The K-box domain of Agamous-like MADS-box protein MADS3, from Vitis vinifera, posed the problem of covering a long, chemically mixed surface. The site ran along two helices and the loop between them, with leucines interspersed among glutamines and charged residues, so a binder had to bury nonpolar side chains without stranding their polar neighbours away from water.

Target sequence: TQSWYQEVSKLKAKYESLQRTQRHLLGEDLGPLSVKELQNLEKQLEGALAQARQRKTQMMIEQMEDLRRKERQLGDLNKQLKLKLEAEGQS

Starting minibinder, 78 residues in three helices: MSRRSRERRRRIRRIRRILLEEPDLLLEVLARDIAREAEAILRAPGAGSPAEVRRLAEEVLRGFLRRANRVVREARSA

Modelled complex:
């Protein structure tokens, strides 16, 4: 009864708090925020930006490694084809 | 205009500038953090049924993604 209404009210309050946080993270509704709240938000976004840059670097490294693997595979295939052509030409 | 008001404006401008540095990857990082935080908060004791928690977390994430796309578009066209 009353405990159930308290649970629903708490869930709704948490949902609304998350929506406010979303708007702030995207640069919206910043006017009412204190200087301290803006400082905390700036720190959070700087951390997220650092993570984004690390992920970009890792993606570039992985792409380079994949290209190197493909070059080795093609080189091996080319060598095998040359050996096969040489064997057939001798016969 | 007070010194504190100018400081607030400067910080707000800095925050909005950060959003444009790596928009696709930054938004992906933020979406993951928001989804993780939403699940943690909505799973806390007294949060309701697991199905309702998941539905609300998904709604929060979808709303974030729609809003993020709009913000980036408007910032790039300015």
């Amino acid at each position: 009864t009353q405990s159930w209404y308290q649970e629903v009210s708490k869930l709704k309050a948490k949902y609304e708090s998350l929506q406010r946080t979303q708007r702030h993270l995207l640069g919206e509704d910043l006017g009412p925020l204190s200087v301290k709240e803006l400082q905390n938000l700036e720190k959070q976004l700087e951390g997220a930006l650092a993570q984004a840059r690390q992920r970009k670097t890792q993606m570039m490294i992985e792409q380079m490694e994949d290209l190197r693997r493909k070059e080795r595979q093609l080189g091996d295939l080319n060598k095998q084809l040359k050996l096969k052509l040489e064997a057939e030409g001798q016969s | 205009m007070s010194r504190r008001s100018r400081e607030r404006r400067r910080r707000i401008r800095r925050i909005r500038r950060i959003l444009l540095e790596e928009p696709d990857l930054l938004l992906e990082v933020l979406a993951r953090d928001i989804a993780r935080e939403a699940e943690a908060i909505l799973r806390a004791p007294g949060a309701g049924s697991p199905a309702e928690v998941r539905r609300l977390a998904e709604e929060v994430l979808r709303g974030f993604l729609r809003r993020a796309n709009r913000v980036v578009r408007e910032a790039r066209s300015a």

All structures described here, and all gains, losses and ties in binding, were computed rather than measured. Each candidate was made by mutating the template, meaning the best design up to that point, and mutations always refer to the binder.

Candidate 1 carried R8Q, in the first helix, which basically pushed predicted binding nowhere. Binder Arg8 had hydrogen-bonded to the backbone of the target's loop at Gly31 and Leu33 while lying against target Val35 and Leu38. Glutamine kept the Leu33 bond and the Leu38 contact, suggesting that a shorter hydrogen-bond donor could do enough of the same job. The starting design remained the template.

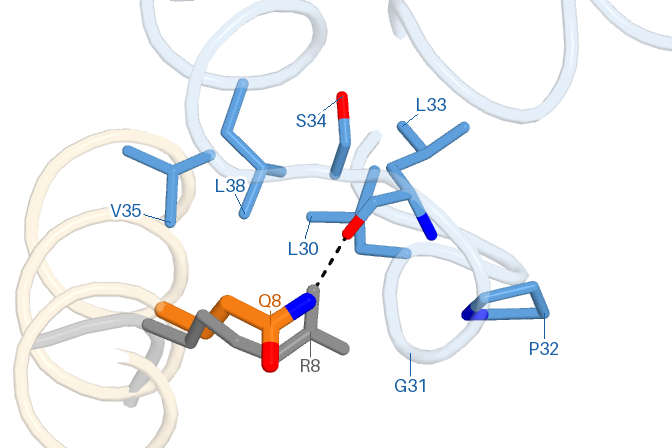
R8Q beside target Leu30 through Val35 and Leu38, with the old side chain in gray, the new one in orange and target residues in blue. Throughout, dashed lines are the polar contacts of just the one model drawn; some don't hold up in repeat predictions, and the text doesn't count them.

Candidate 2 combined R8A with A47V, and the model output was severely impaired binding. No reliable placement on the target emerged. Alanine removed the side chain that had bonded to the target's loop, while binder Ala47, itself in a loop, had only grazed target Leu11. Losing the backbone bonds was a plausible cause, but the mutations were not separated, and both were dropped.

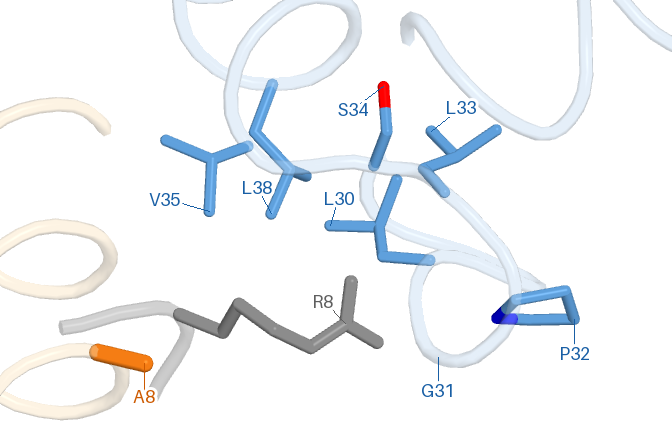
R8A laid onto the template's pose, near target Leu30 through Val35 and Leu38.

With L26Q, in the second helix, predicted binding for candidate 3 came out far weaker than for the template. Binder Leu26 had rested on target Ala48 and Leu49, and the variant could not be placed with confidence. Glutamine is close to leucine in size, but its amide needs hydrogen-bond partners, which those nonpolar side chains cannot supply. That mismatch probably accounted for the loss, and leucine stayed.

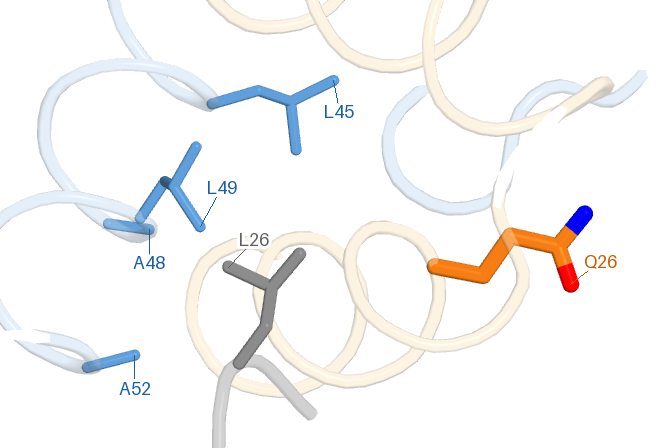
L26Q superimposed on the template's pose, with target Leu45, Ala48, Leu49 and Ala52.

Candidate 4, the third-helix variant R67A, had much lower predicted affinity than the template. Binder Arg67 had stretched across target Arg23, Leu26 and Glu28, forming a salt bridge with Glu28 despite the nearby positive charge of Arg23. Alanine scarcely reached target Leu26, and contacts farther along the binder helix, with target Leu11, Tyr15 and Gln22, were also lost. The long side chain appeared to help seat that whole helix, and it was retained.

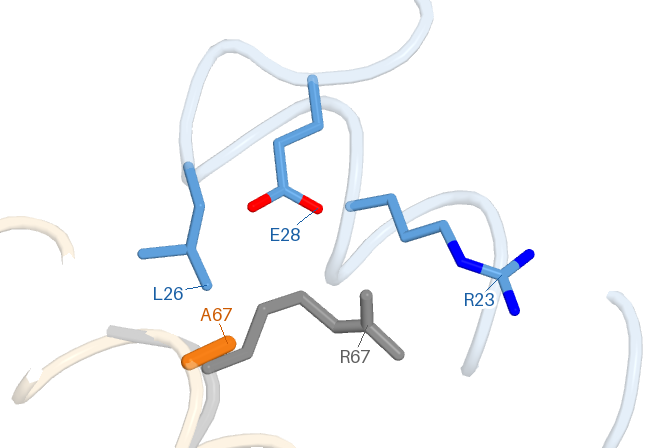
R67A with target Arg23, Leu26 and Glu28.

In candidate 5, V29L and G46H together pushed predicted binding downward. Leu29, in the binder's second helix, met the same target residues as valine had: Ala48, Gln51 and Ala52. His46, in a binder loop, settled against target Glu7, which glycine had hardly touched. The binder gained contacts with target Leu11 and Leu25, but its Leu26 left target Leu49 and its Leu30 left target Ala48. Extra bulk may have shifted the second helix, although neither mutation could be blamed alone. Neither was kept.

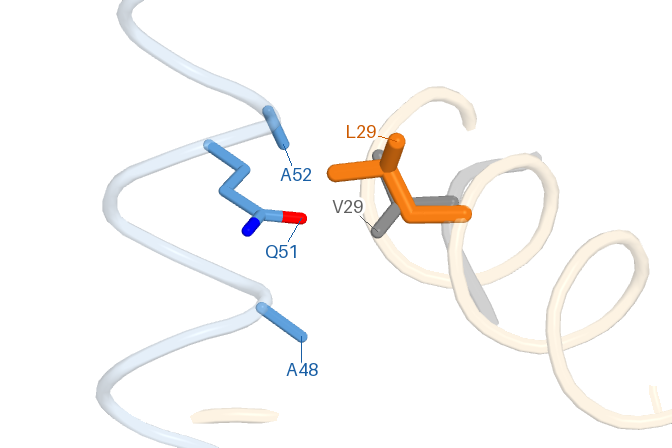
V29L with target Ala48, Gln51 and Ala52.

For candidate 6, R14H with E59V, the model output was essentially unaltered binding. In the first helix, binder Arg14 had formed salt bridges with target Glu42 and Glu46, whereas histidine offered a hydrogen bond to Glu42. In the third, binder Glu59 had leaned on target Tyr15, which valine only brushed. Neither original interaction seemed indispensable, and the template did not change.

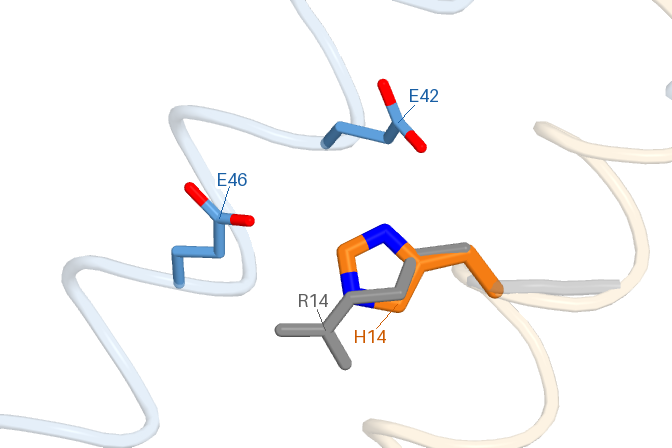
R14H with target Glu42 and Glu46.

With E22Y and A68N, computed binding for candidate 7 came out far weaker than for the template, and no dependable complex was obtained. Glu22, in the loop after the binder's first helix, had touched target Leu49 and paired with target Lys56, while binder Ala68 had sat against target Leu26. Tyrosine removed the charge, and asparagine put a larger, polar group at a nonpolar contact. Either could have done the damage, and both were discarded.

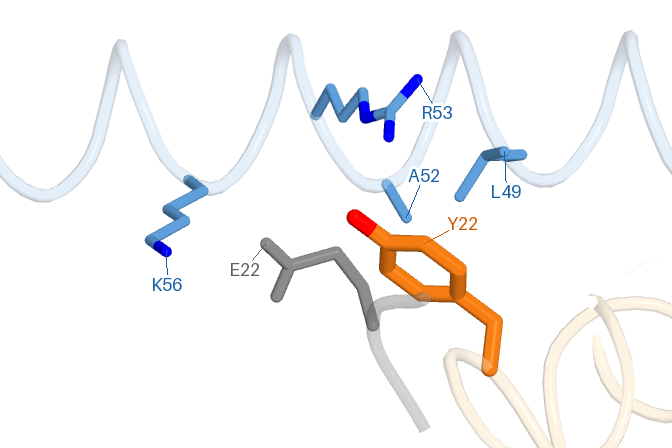
E22Y laid onto the template's pose, with target Leu49, Ala52, Arg53 and Lys56.

Candidate 8, variant L19R, had far lower predicted affinity than the template and was set aside. Leu19, near the end of the binder's first helix, had made a nonpolar contact with target Leu26. This template may have been unable to accommodate a charge there, but without a trustworthy structure of the variant the cause stayed uncertain.

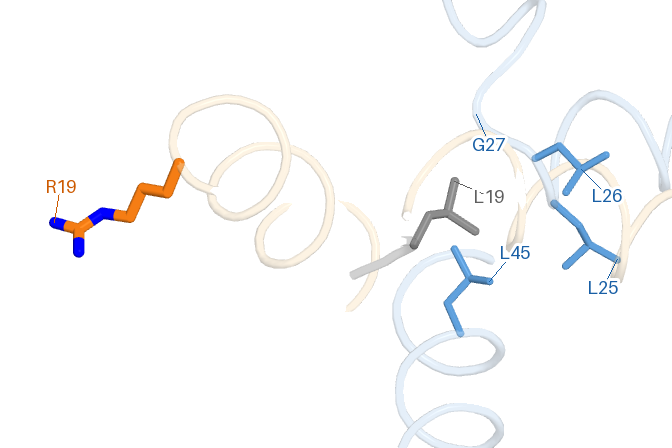
L19R superimposed on the template's pose, with target Leu25, Leu26, Gly27 and Leu45.

Candidate 9 paired R11L with V60E, which pushed predicted binding upward. In the first helix, binder Arg11 had lain against target Leu38 and Gln39 and formed a salt bridge with Glu42; leucine packed against the same residues without the charge. In the third helix, binder Val60 had touched target Tyr15 and Leu18, with a backbone hydrogen bond to Gln22. Glutamate kept that packing and hydrogen-bonded to both Tyr15 and Gln22.

Nearby, binder Glu7 gained a hydrogen bond to target Gln39, and binder Ile15 and Ile18 reached target Leu38 and Glu46, respectively. Some contacts lapsed, including the bridge from binder Arg14 to target Glu42. Closer seating of the first helix and better polar matching on the third were both credible explanations, and the credit could not be divided. This double mutant became the template.

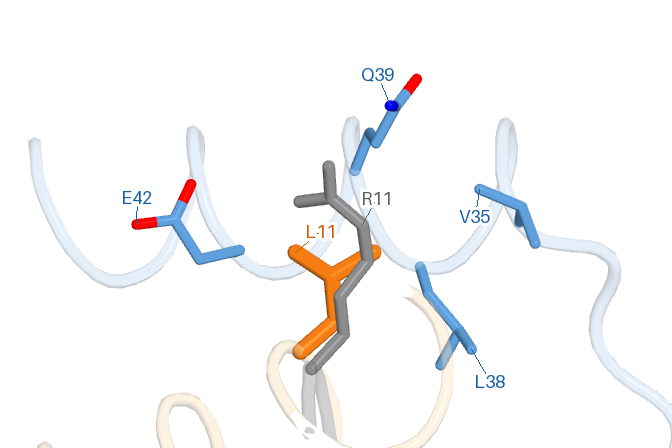
R11L with target Val35, Leu38, Gln39 and Glu42.

For candidate 10, R8L with I12L, the model output was greatly impaired binding. Binder Leu8 touched target Leu30 and Leu38 but could not replace arginine's hydrogen bonds to the loop backbone. At position 12, leucine kept isoleucine's contact with target Leu30 but traded Leu38 for Gly27, and binder Arg16 lost its bond to the backbone of that glycine. Together with candidates 1 and 2, this suggested that position 8 needed a hydrogen-bond donor, though both unfavorable results involved a second mutation. The pair was rejected.

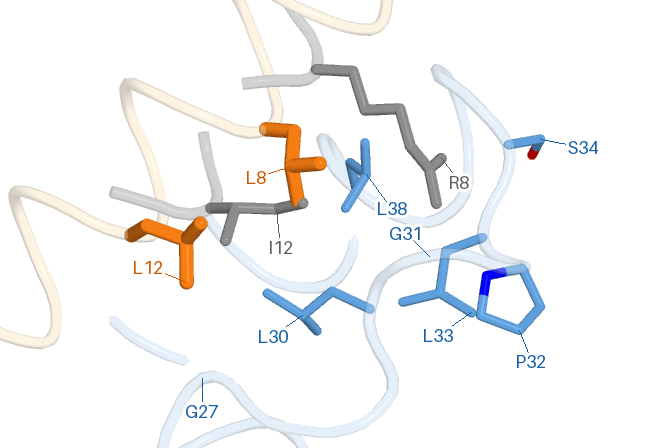
R8L and I12L with target Gly27, Leu30 through Ser34, and Leu38.

With L11Y, predicted binding for candidate 11 came out weaker than for the template. Tyrosine preserved leucine's contacts with target Leu38, Gln39 and Glu42, reached Val35 and hydrogen-bonded to Gln39. However, binder Glu7 lost its own bond to that glutamine. The ring may simply have exchanged one polar interaction for another while being harder to fit. Leucine was kept, even though tyrosine touched more of the target.

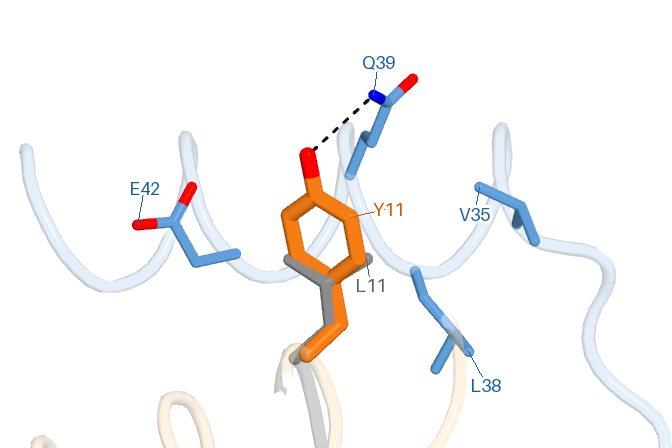
L11Y with target Val35, Leu38, Gln39 and Glu42.

Candidate 12, bearing R4W and R16T in the first helix, had much lower computed affinity than the template. Its position on the target could not be established. Binder Arg4 had rested on target Val35, and binder Arg16 had bonded to the backbone of target Gly27. Threonine was probably too short to make that bond, and tryptophan may have been too bulky, but the effects could not be told apart. Neither mutation was carried forward.

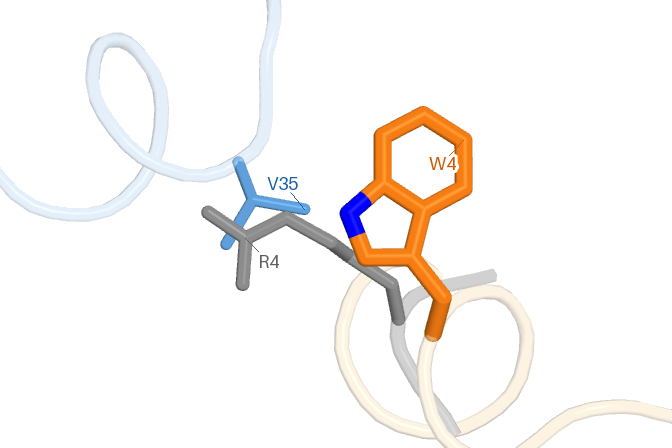
R4W laid onto the template's pose, beside target Val35.

In candidate 13, L61R pushed predicted binding upward. Neither leucine nor arginine at this third-helix position made a persistent contact with the target, and the only change noted elsewhere was that binder Glu60 no longer lay against target Leu18. The contacts therefore did not explain the gain. An effect on the binder's own fold or surface charge was possible but untested. The design carrying R11L, V60E and L61R became the template.

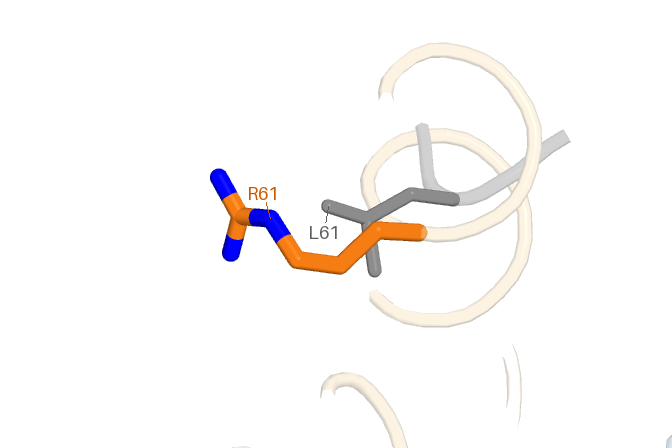
L61R on the binder, with no target residue near enough to be drawn.

For candidate 14, L19R with L25F, the model output was roughly unaltered binding. Binder Arg19 replaced leucine's packing against target Leu26 with a hydrogen bond to that residue's backbone. In the second helix, binder Phe25 covered target Ala52, Lys56 and Met59 as leucine had, and added Arg55, which binder Val29 and Arg32 now also touched. L19R had been very costly in candidate 8, so either phenylalanine compensated or the newer template tolerated it. The template stayed as it was.

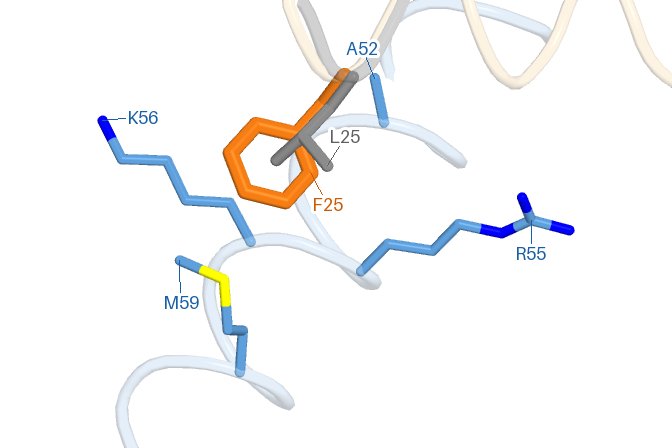
L25F with target Ala52, Arg55, Lys56 and Met59.

With the charge reversals R32D and R67E, predicted binding for candidate 15 came out about equal to the template's. Binder Arg32 had lacked a stable partner, whereas aspartate formed a salt bridge with target Arg55. Binder Glu67 stayed against target Leu26 and exchanged a like-charge neighbour, target Arg23, for another, target Glu28, which binder Arg70 now paired with. Set beside R67A, this hinted that reach mattered more than charge at position 67, although opposing effects could have cancelled. Neither reversal was adopted.

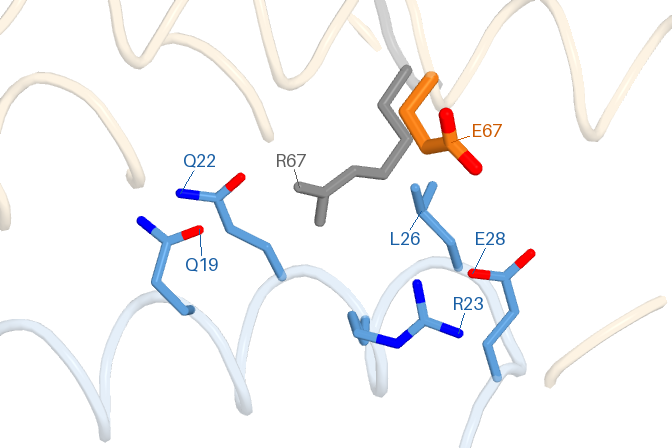
R67E with target Gln19, Gln22, Arg23, Leu26 and Glu28.

Candidate 16, combining L19R and R62E, had predicted affinity similar to the template's and did not replace it. Binder Arg19 again bonded to the backbone of target Leu26, while third-helix position 62 had no lasting target contact before or after. Phe25 was evidently not required for the arginine to be tolerated. The simplest inference was that the mutations already in the template had made position 19 more forgiving, though a contribution from R62E was not excluded.

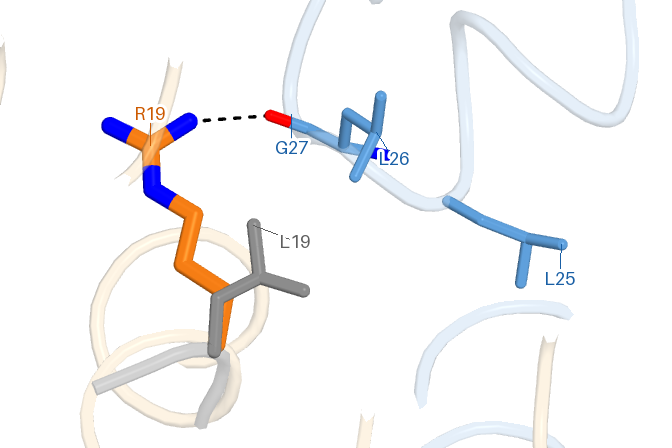
L19R with target Leu25, Leu26 and Gly27.

In candidate 17, G48F basically moved predicted binding nowhere. The glycine, in a binder loop, had made no regular contact with the target, and phenylalanine only skimmed target Leu11, while binder Ile41 picked up target Tyr15. The ring probably buried too little surface to matter, and it was not kept.

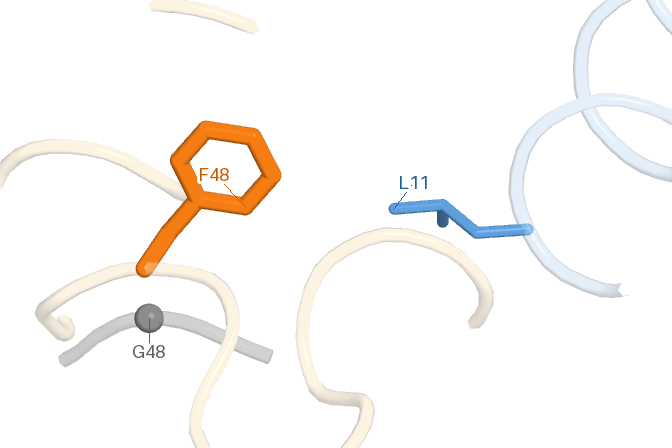
G48F with target Leu11.

For candidate 18, D33M, the model output was practically unaltered binding. Asp33, in the binder's second helix, had no consistent partner, whereas methionine reached target Leu25 and Gln44. Any benefit from that packing may have been offset by the cost of restraining a flexible side chain. The template was retained.

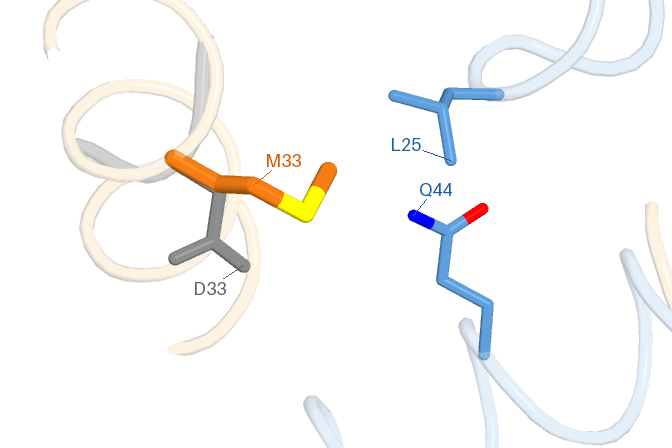
D33M with target Leu25 and Gln44.

The best design overall was candidate 13, carrying R11L, V60E and L61R. It was predicted to bind far better than the starting design, and its interface was modelled with confidence.

Final sequence: MSRRSRERRRLIRRIRRILLEEPDLLLEVLARDIAREAEAILRAPGAGSPAEVRRLAEEERRGFLRRANRVVREARSA

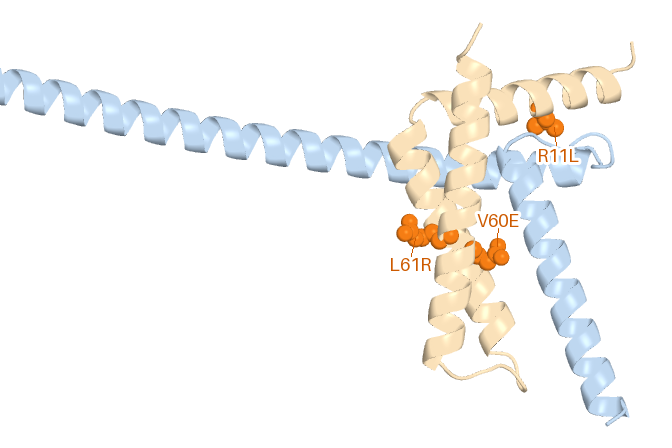
The whole final complex, with the target in pale blue, the binder in pale orange and the side chains changed by R11L, V60E and L61R as orange spheres.

Taken together, the predictions favored an extended nonpolar face on the binder. Its Leu11, Ile12, Ile15 and Ile18 followed the target's Leu38, Leu41, Leu45 and Leu49, and its Leu25, Leu26, Val29 and Leu30 covered the patch around target Ala48 and Ala52. Binder Leu19, Phe64, Ala68 and Val71 gathered around target Leu26, where position 67 seemed to need a side chain long enough to join them. Polar groups were favored where they had partners: donors at binder positions 8 and 16 for the target's loop backbone, and Glu60, introduced together with Leu11, for target Tyr15, Gln19 and Gln22. Arginine was preferred to leucine at position 61 for reasons the contacts left open.

The predictions argued against glutamine at binder position 26, alanine at 67 and tyrosine at 11, and, less conclusively, against removing the donors at 8 and 16 or the charge at 22. Arginine at 19 was a risk that depended on the rest of the sequence. Added contacts alone did not raise predicted binding, so the favored binder kept its aliphatic packing and its hold on the target's loop, and placed polar side chains where the target could hydrogen-bond to them.